# Side-chain swaps in a minibinder for an Xre-family regulator

The target was an Xre-family transcriptional regulator from Burkholderiales.

Target sequence: MTASTALAFEARHLPHEGVAERFGRTVRRLRQARGWSQELLAARAELNRTYMGEIERASAMPSLQTAAKLAQALEVPLAELIQRCEPQLG

Starting binder: MSEEKRDEIRQAFRALKVATRMLFNAKTEENRKFAIDFISMSREYFYENMKDDDKEGKRLHKAAMNAKTDEEFAEKTFIFGKSAKESMLS

The two are predicted to dock like this:
């Protein structure tokens, strides 16, 4: 791994990962496990398709109300969606 | 108020309970910070959705905003959220 590649890798995994990154990754994982497109999940959650992409990419963090709509669309309780955002390795 | 909104309120409070447990069980600073962020999101939800004339809720919200530690913030937010939820669902 070159020094430039190592810096790019480290920048993507900096320890300042916030709630938006953990939430977006969890939503994406649950959607992909069901074989759903972003468009389908957005439709089920009554969310804008572009906004759904922003949530998964962590360029936006939704309100708790929007998180509840996503949980309902994914057919999991909101409390469980939040628990799944907690990393197993500290 | 619709049954969907009532369920949203119940789910939001369950999420606050989970986030509070996550804080007190956190083994890393990253997990502690994640829990605090969700507790804060829950506080915002209840503040934005509480009844306009909920004087007790306003008092409890101010107490949460004046908290001096993460633990105090979590405890005060839990008390606030429970009170606001009960008022909204009454």
């Amino acid at each position: 791994m070159t020094a430039s590649t190592a810096l790019a890798f480290e920048a993507r995994h900096l320890p300042h990962e916030g709630v938006a990154e953990r939430f977006g990754r969890t939503v994406r994982r649950l959607r992909q496990a069901r074989g759903w497109s972003q468009e389908l999940l957005a439709a089920r959650a009554e969310l804008n398709r572009t906004y759904m992409g922003e949530i998964e990419r962590a360029s936006a963090m939704p309100s708790l109300q929007t998180a509840a709509k996503l949980a309902q669309a994914l057919e999991v309780p909101l409390a469980e969606l939040i628990q799944r955002c907690e990393p197993q390795l500290g | 108020m619709s049954e969907e909104k009532r369920d949203e309120i119940r789910q939001a409070f369950r999420a606050l309970k989970v986030a509070t447990r996550m804080l007190f069980n956190a083994k890393t600073e990253e997990n502690r910070k994640f829990a605090i962020d969700f507790i804060s999101m829950s506080r915002e939800y209840f503040y934005e959705n509480m009844k306009d004339d909920d004087k007790e809720g306003k008092r409890l919200h101010k107490a949460a905003m004046n908290a001096k530690t993460d633990e105090e913030f979590a405890e005060k937010t839990f008390i606030f959220g429970k009170s606001a939820k009960e008022s909204m669902l009454s």

Every structure and outcome here came from comparing predicted interfaces, and none was measured.

## The first two helices and the loop between them

Let's begin with Thr28Pro+Ser42Met against the starting binder, our running best: predicted binding was far weaker. The binder's Thr28, in the loop, had rested on target Gly90, and its Ser42, in helix 2, had grazed target Leu64. The mutant could not be placed reliably, so there were no new contacts to inspect. Proline may have strained the loop, or methionine crowded the interface; neither was kept.

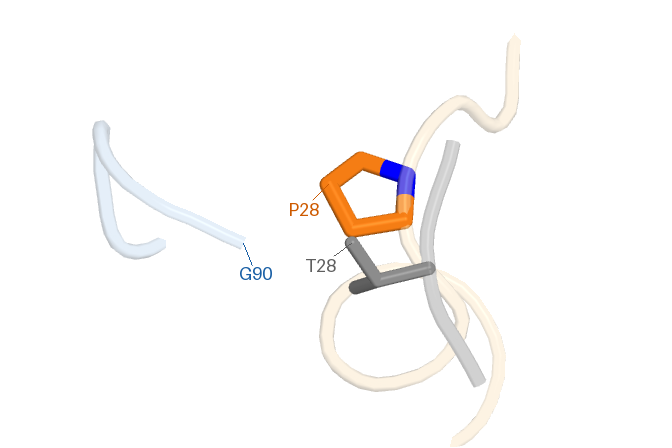
Thr28Pro laid onto the earlier pose near target Gly90, with the old side chain gray, the new one orange and target residues blue. Only one of the repeated predictions is pictured each time, with dashes for its possible hydrogen bonds; the discussion ignores those that don't recur across predictions.

Next came Ala12Val+Asn31Ala, and the result was a far tighter predicted binder. On helix 1, Ala12 had only brushed target Leu64 and Leu78, whereas valine settled against Leu64. On helix 2, alanine gave up Asn31's hydrogen bond to target Arg22 and most of its contact with target Pro87, which the binder's Glu30 now met. Better hydrophobic filling may have outweighed the lost bond, though neither swap was tested alone. This became the running best.

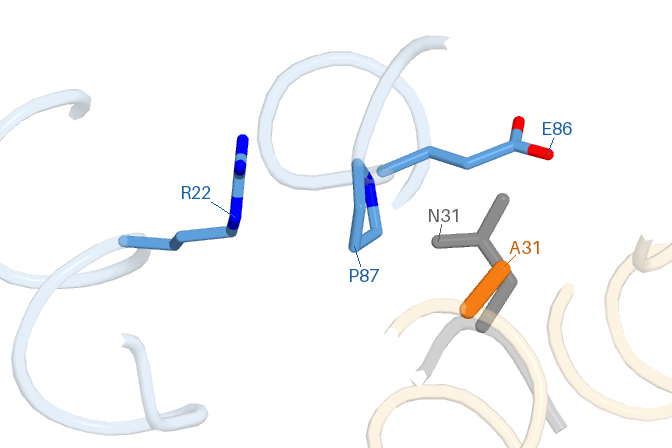
Asn31Ala beside target Arg22, Glu86 and Pro87.

In the Val18Ser mutant, predicted recognition of the target was far poorer. The valine, on helix 1, had lain against target Ala79 and Gln83. Serine made a hydrogen bond to Gln83, and the binder's Met22 picked up target Ile82 and Gln83, yet these gains apparently could not replace the valine's nonpolar packing. Valine stayed.

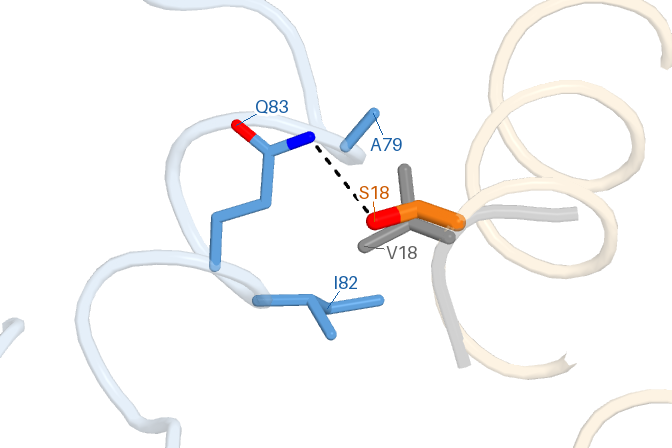
Val18Ser beside target Ala79, Ile82 and Gln83.

The next change was Arg14Glu+Ser40Ala, and the binder's modelled hold on the target grew tighter. Position 14, on helix 1, skimmed target Ala79 before and after. On helix 2, Ser40 had lacked a steady partner, and alanine just reached target His13. The binder's Met22 also gained target Ile82 and Gln83. The altered charge or alanine's liking for helices may have helped, but such faint direct contacts explained little. Both swaps joined the running best.

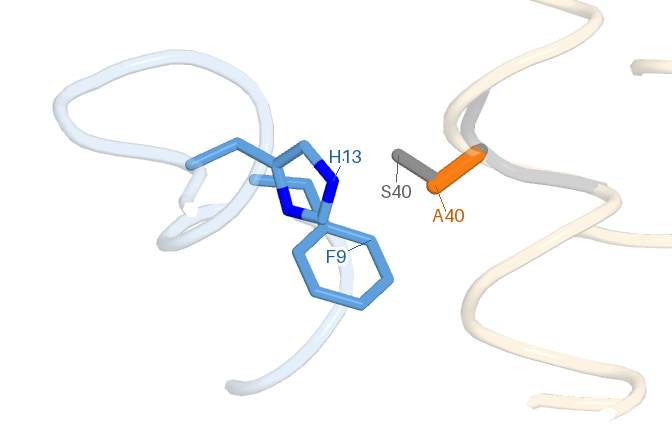
Ser40Ala near target Phe9 and His13, with the old binder laid onto the new pose.

For Lys27Ala, the computed effect on binding was about neutral. Either loop residue leaned on target Leu89, suggesting that this contact did not need lysine's length or charge. Elsewhere, the binder's Met22 let go of target Gln83, and its Lys33 of target His16. The running best was unchanged.

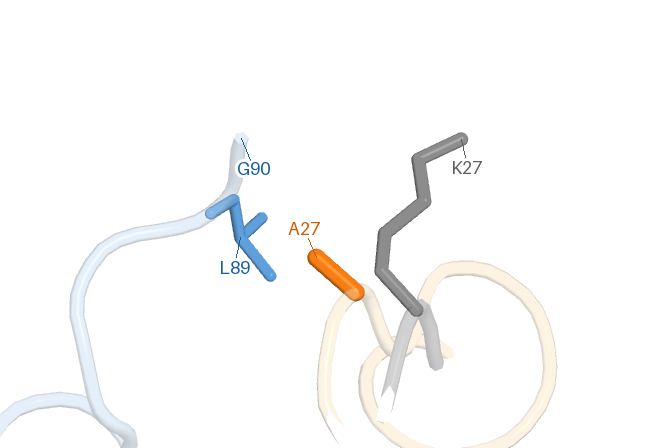
Lys27Ala beside target Leu89 and Gly90.

## The start of helix 2, facing target Arg22 and Pro87

Now Glu4Ile+Phe34Trp against the running best: weaker, by prediction. Position 4, on helix 1, remained at the fringe of target Gln72. The binder's Phe34 had sat among target Val19, Arg22, Ile82, Cys85 and Pro87; tryptophan lost Arg22 and Ile82 and added Glu86. The binder shifted, parting its Val12 from target Leu64 and its Met22 from target Ile82 and Gln83. The bigger ring was the likelier cause, although it was not isolated. The pair was dropped.

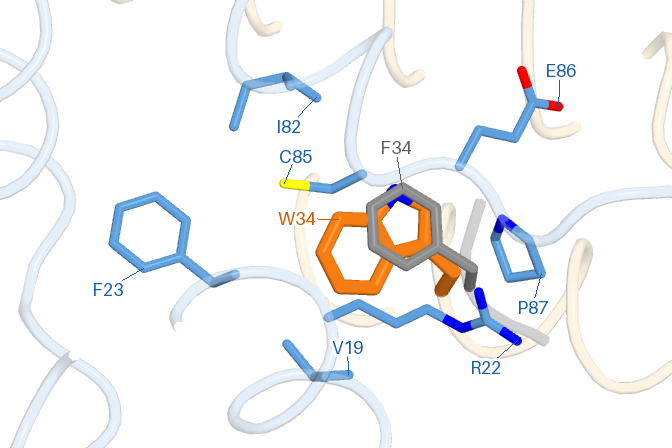
Phe34Trp among target Val19, Arg22, Phe23, Ile82, Cys85, Glu86 and Pro87.

When Glu30Leu was evaluated, the result was a looser predicted binder. The glutamate had formed a salt bridge with target Arg22 while lying against target Pro87. Leucine preserved the proline contact but had no charge to offer the arginine. The binder's Thr28 also lost target Leu89, and its Ala31 lost target Pro87. The charge pair probably mattered, and glutamate stayed.

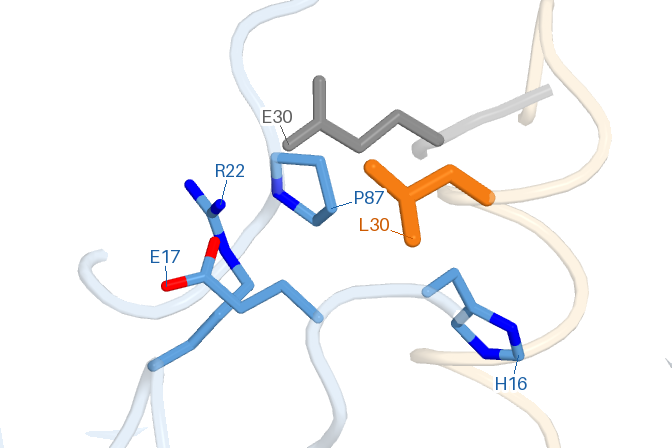
Glu30Leu beside target His16, Glu17, Arg22 and Pro87.

In the Phe34Ile mutant, modelled recognition of the target was better. Isoleucine kept target Val19, Arg22 and Pro87, released Ile82 and Cys85, and reached Gly18. As the pose shifted, the binder's Val18, Thr28 and Glu30 gained target Ile82, Gly90 and His16, respectively, while its Met22, Thr28 and Lys33 lost target Gln83, Leu89 and His16. A compact, branched side chain seemingly let the helices seat better than a broad ring did. This became the running best.

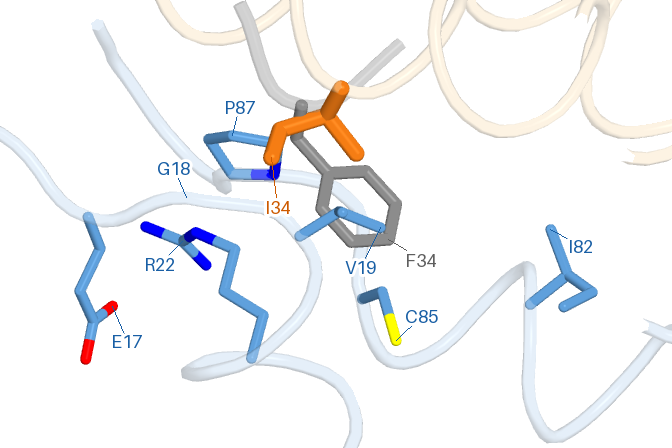
Phe34Ile among target Glu17, Gly18, Val19, Arg22, Ile82, Cys85 and Pro87.

With the change Ala31Gln, the expected hold was neither tighter nor looser. Glutamine touched target Pro87, as alanine had, and added a hydrogen bond to its backbone. In the binder's loop, Lys27 gained target Leu89 as Thr28 lost target Gly90. A polar group must shed water to form such a bond, which may have cancelled the benefit. Alanine remained.

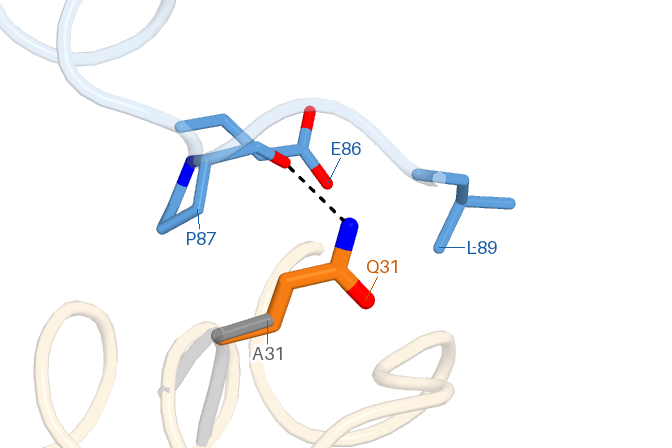
Ala31Gln beside target Glu86, Pro87 and Leu89.

## The hydrophobic middle and its rim

For Phe38Leu+Phe73Tyr, the predicted effect was roughly neutral. On helix 2, Phe38 had covered target Val19, Ile82 and Cys85, and leucine retained the first two. The binder's Ile34 took over target Cys85 while leaving Arg22, its Ala15 gained target Ile82, and its Asp37 lost target Val19. Neighbors thus appeared to compensate for the smaller side chain. Position 73, on helix 4, had no lasting target contact either way. Neither swap was carried forward.

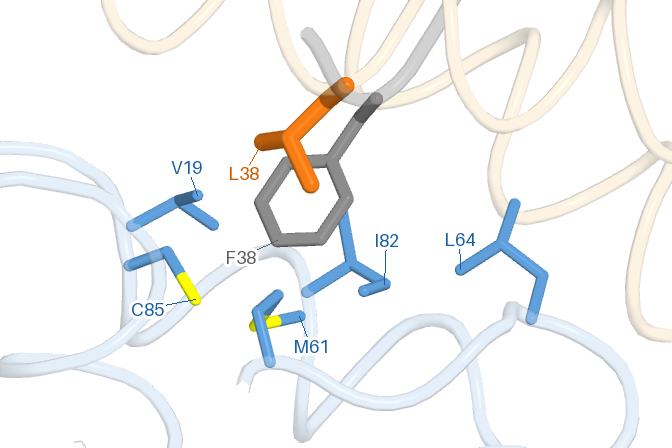
Phe38Leu among target Val19, Met61, Leu64, Ile82 and Cys85.

Then Phe24Lys+Thr28Asp against the running best: equivalent in predicted binding. Position 24, on helix 1, never engaged the target steadily. In the loop, aspartate gave up threonine's contact with target Gly90, while the binder's Lys27 found target Leu89. The binder's Met22 and Glu30 lost target Ile82 and His16, respectively. The loop's touch on the target's last residue looked dispensable, and the running best stood.

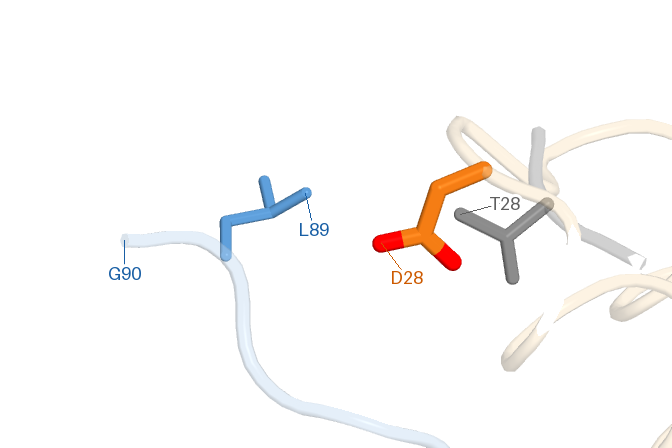
Thr28Asp near target Leu89 and Gly90.

The next mutant, Met22Ile+Phe38Leu, was computed to bind about as tightly as the running best. On helix 1, Met22 had spanned target Ile82 and Glu86, and the shorter isoleucine reached only Glu86. The binder's Leu38 again ceded target Cys85 to its neighbor Ile34, and its Ala15 again met target Ile82. This patch seemed to tolerate some reshuffling of hydrophobic side chains. The pair was not adopted.

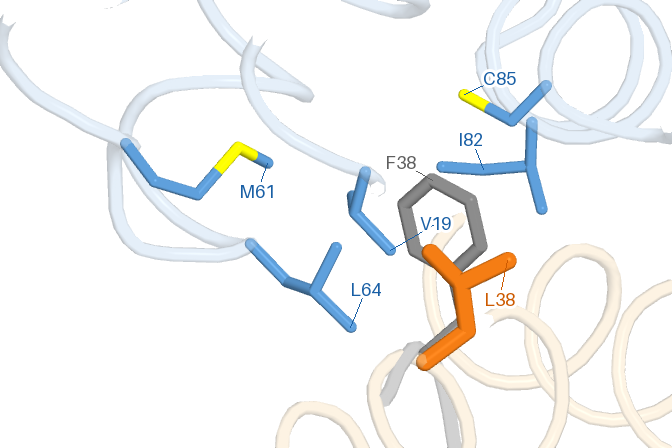
Phe38Leu with target Val19, Met61, Leu64, Ile82 and Cys85 around it.

In the Ile34Phe+Asp70Gln mutant, predicted recognition was poorer. The restored ring reached target Ile82 and Cys85 but lost Gly18 and Pro87. On helix 4, Gln70 met target Phe9, where aspartate had had no steady partner. The pose shifted, adding contacts along helix 2, but the binder's Gln11 and Val18 lost their packing against target Leu78 and Ile82, respectively. The ring may have unseated helix 1, and the running best was retained.

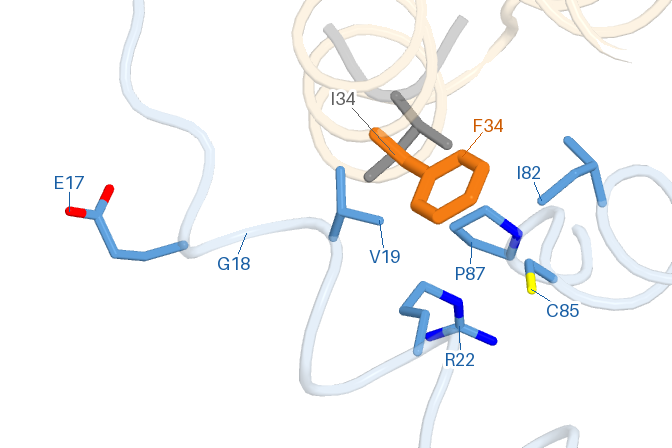
Ile34Phe among target Glu17, Gly18, Val19, Arg22, Ile82, Cys85 and Pro87.

The following change was Ile34Phe+Ser42Ile, and the modelled hold was looser. This time phenylalanine traded target Gly18 for Cys85 and Glu86. The binder's Ile42 pressed on target Leu64, which serine had scarcely reached, and its Tyr45 joined in. However, its Val18 again lost target Ile82. Taken with the single swap at position 34, this pointed to the ring as the liability and left the worth of Ile42 unknown. Neither swap was kept.

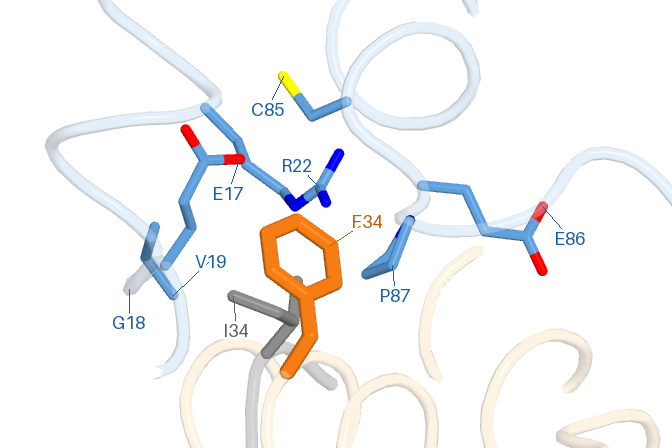
Ile34Phe among target Glu17, Gly18, Val19, Arg22, Cys85, Glu86 and Pro87.

## Helix 1, along target Leu78 to Gln83

For Arg21Lys+Phe38Leu, the expected effect on binding was about neutral. The binder's Arg21 had only grazed target Gln83, and lysine made no steady contact, so there was probably little to lose. Leucine again held target Val19 and Ile82, with the binder's Ile34 covering target Cys85 and its Ala15 gaining target Ile82. The running best stayed.

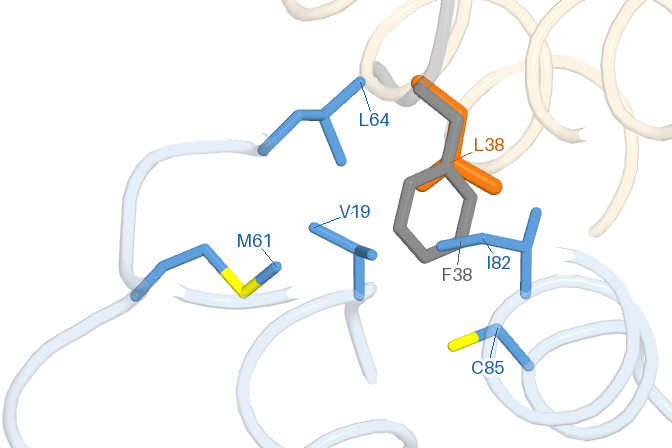
Phe38Leu facing target Val19, Met61, Leu64, Ile82 and Cys85.

Take Gln11Phe against the running best: far weaker in prediction. The glutamine had both nestled against target Leu78 and hydrogen-bonded to its backbone. A phenyl ring cannot make that bond and may also have been too bulky, but the mutant had no dependable pose in which to check either idea. Glutamine stayed.

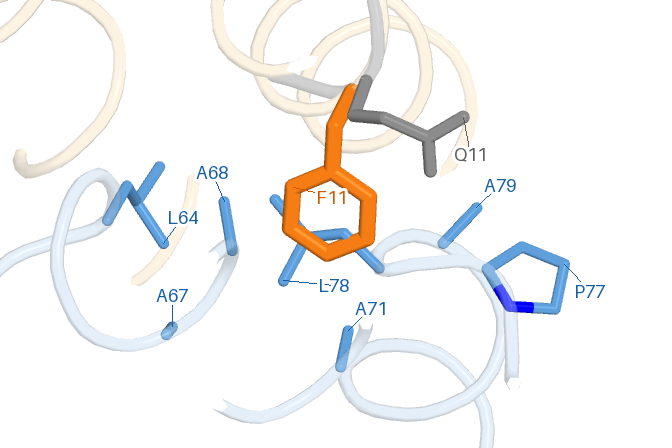
Gln11Phe laid onto the earlier pose, near target Leu64, Ala67, Ala68, Ala71, Pro77, Leu78 and Ala79.

## The interface as a whole

The best design overall carried Ala12Val+Arg14Glu+Asn31Ala+Phe34Ile+Ser40Ala. It had a confidently modelled interface and was predicted to bind far better than the start.

Its sequence: MSEEKRDEIRQVFEALKVATRMLFNAKTEEARKIAIDFIAMSREYFYENMKDDDKEGKRLHKAAMNAKTDEEFAEKTFIFGKSAKESMLS

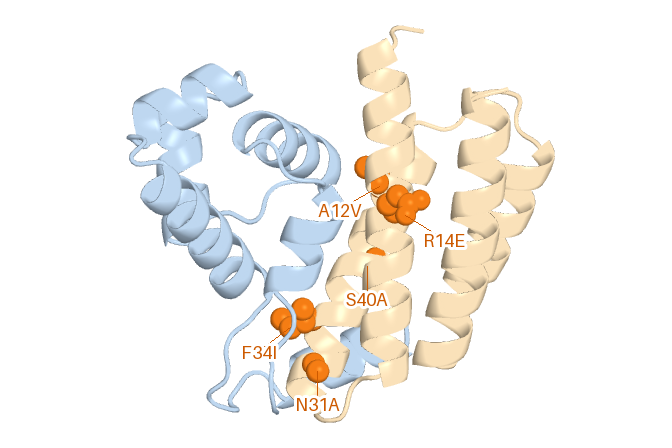
The whole final complex, with the target pale blue, the binder pale orange and side chains that differ from the start as orange spheres.

So what did this target want from a binder? On helix 1, the predictions favored Gln11 bonding to the backbone of target Leu78, and a nonpolar Val18 against target Ala79, Ile82 and Gln83. On helix 2, they favored an acidic Glu30 opposite target Arg22, a compact hydrophobic Ile34 between target Val19 and Pro87, and phenylalanine or leucine at position 38 over target Val19 and Ile82. The binder's Val12, on target Leu64, was favored together with Ala31, and its Glu14 together with Ala40, without separate credit. Binder positions 21, 22 and 27 were forgiving of the swaps tried.

The predictions argued against aromatic rings at binder positions 11 and 34, a small polar residue at 18, loss of the charge at 30, and proline at 28 combined with methionine at 42. They gave no reward for a new hydrogen bond alone, least of all when it replaced snug nonpolar packing.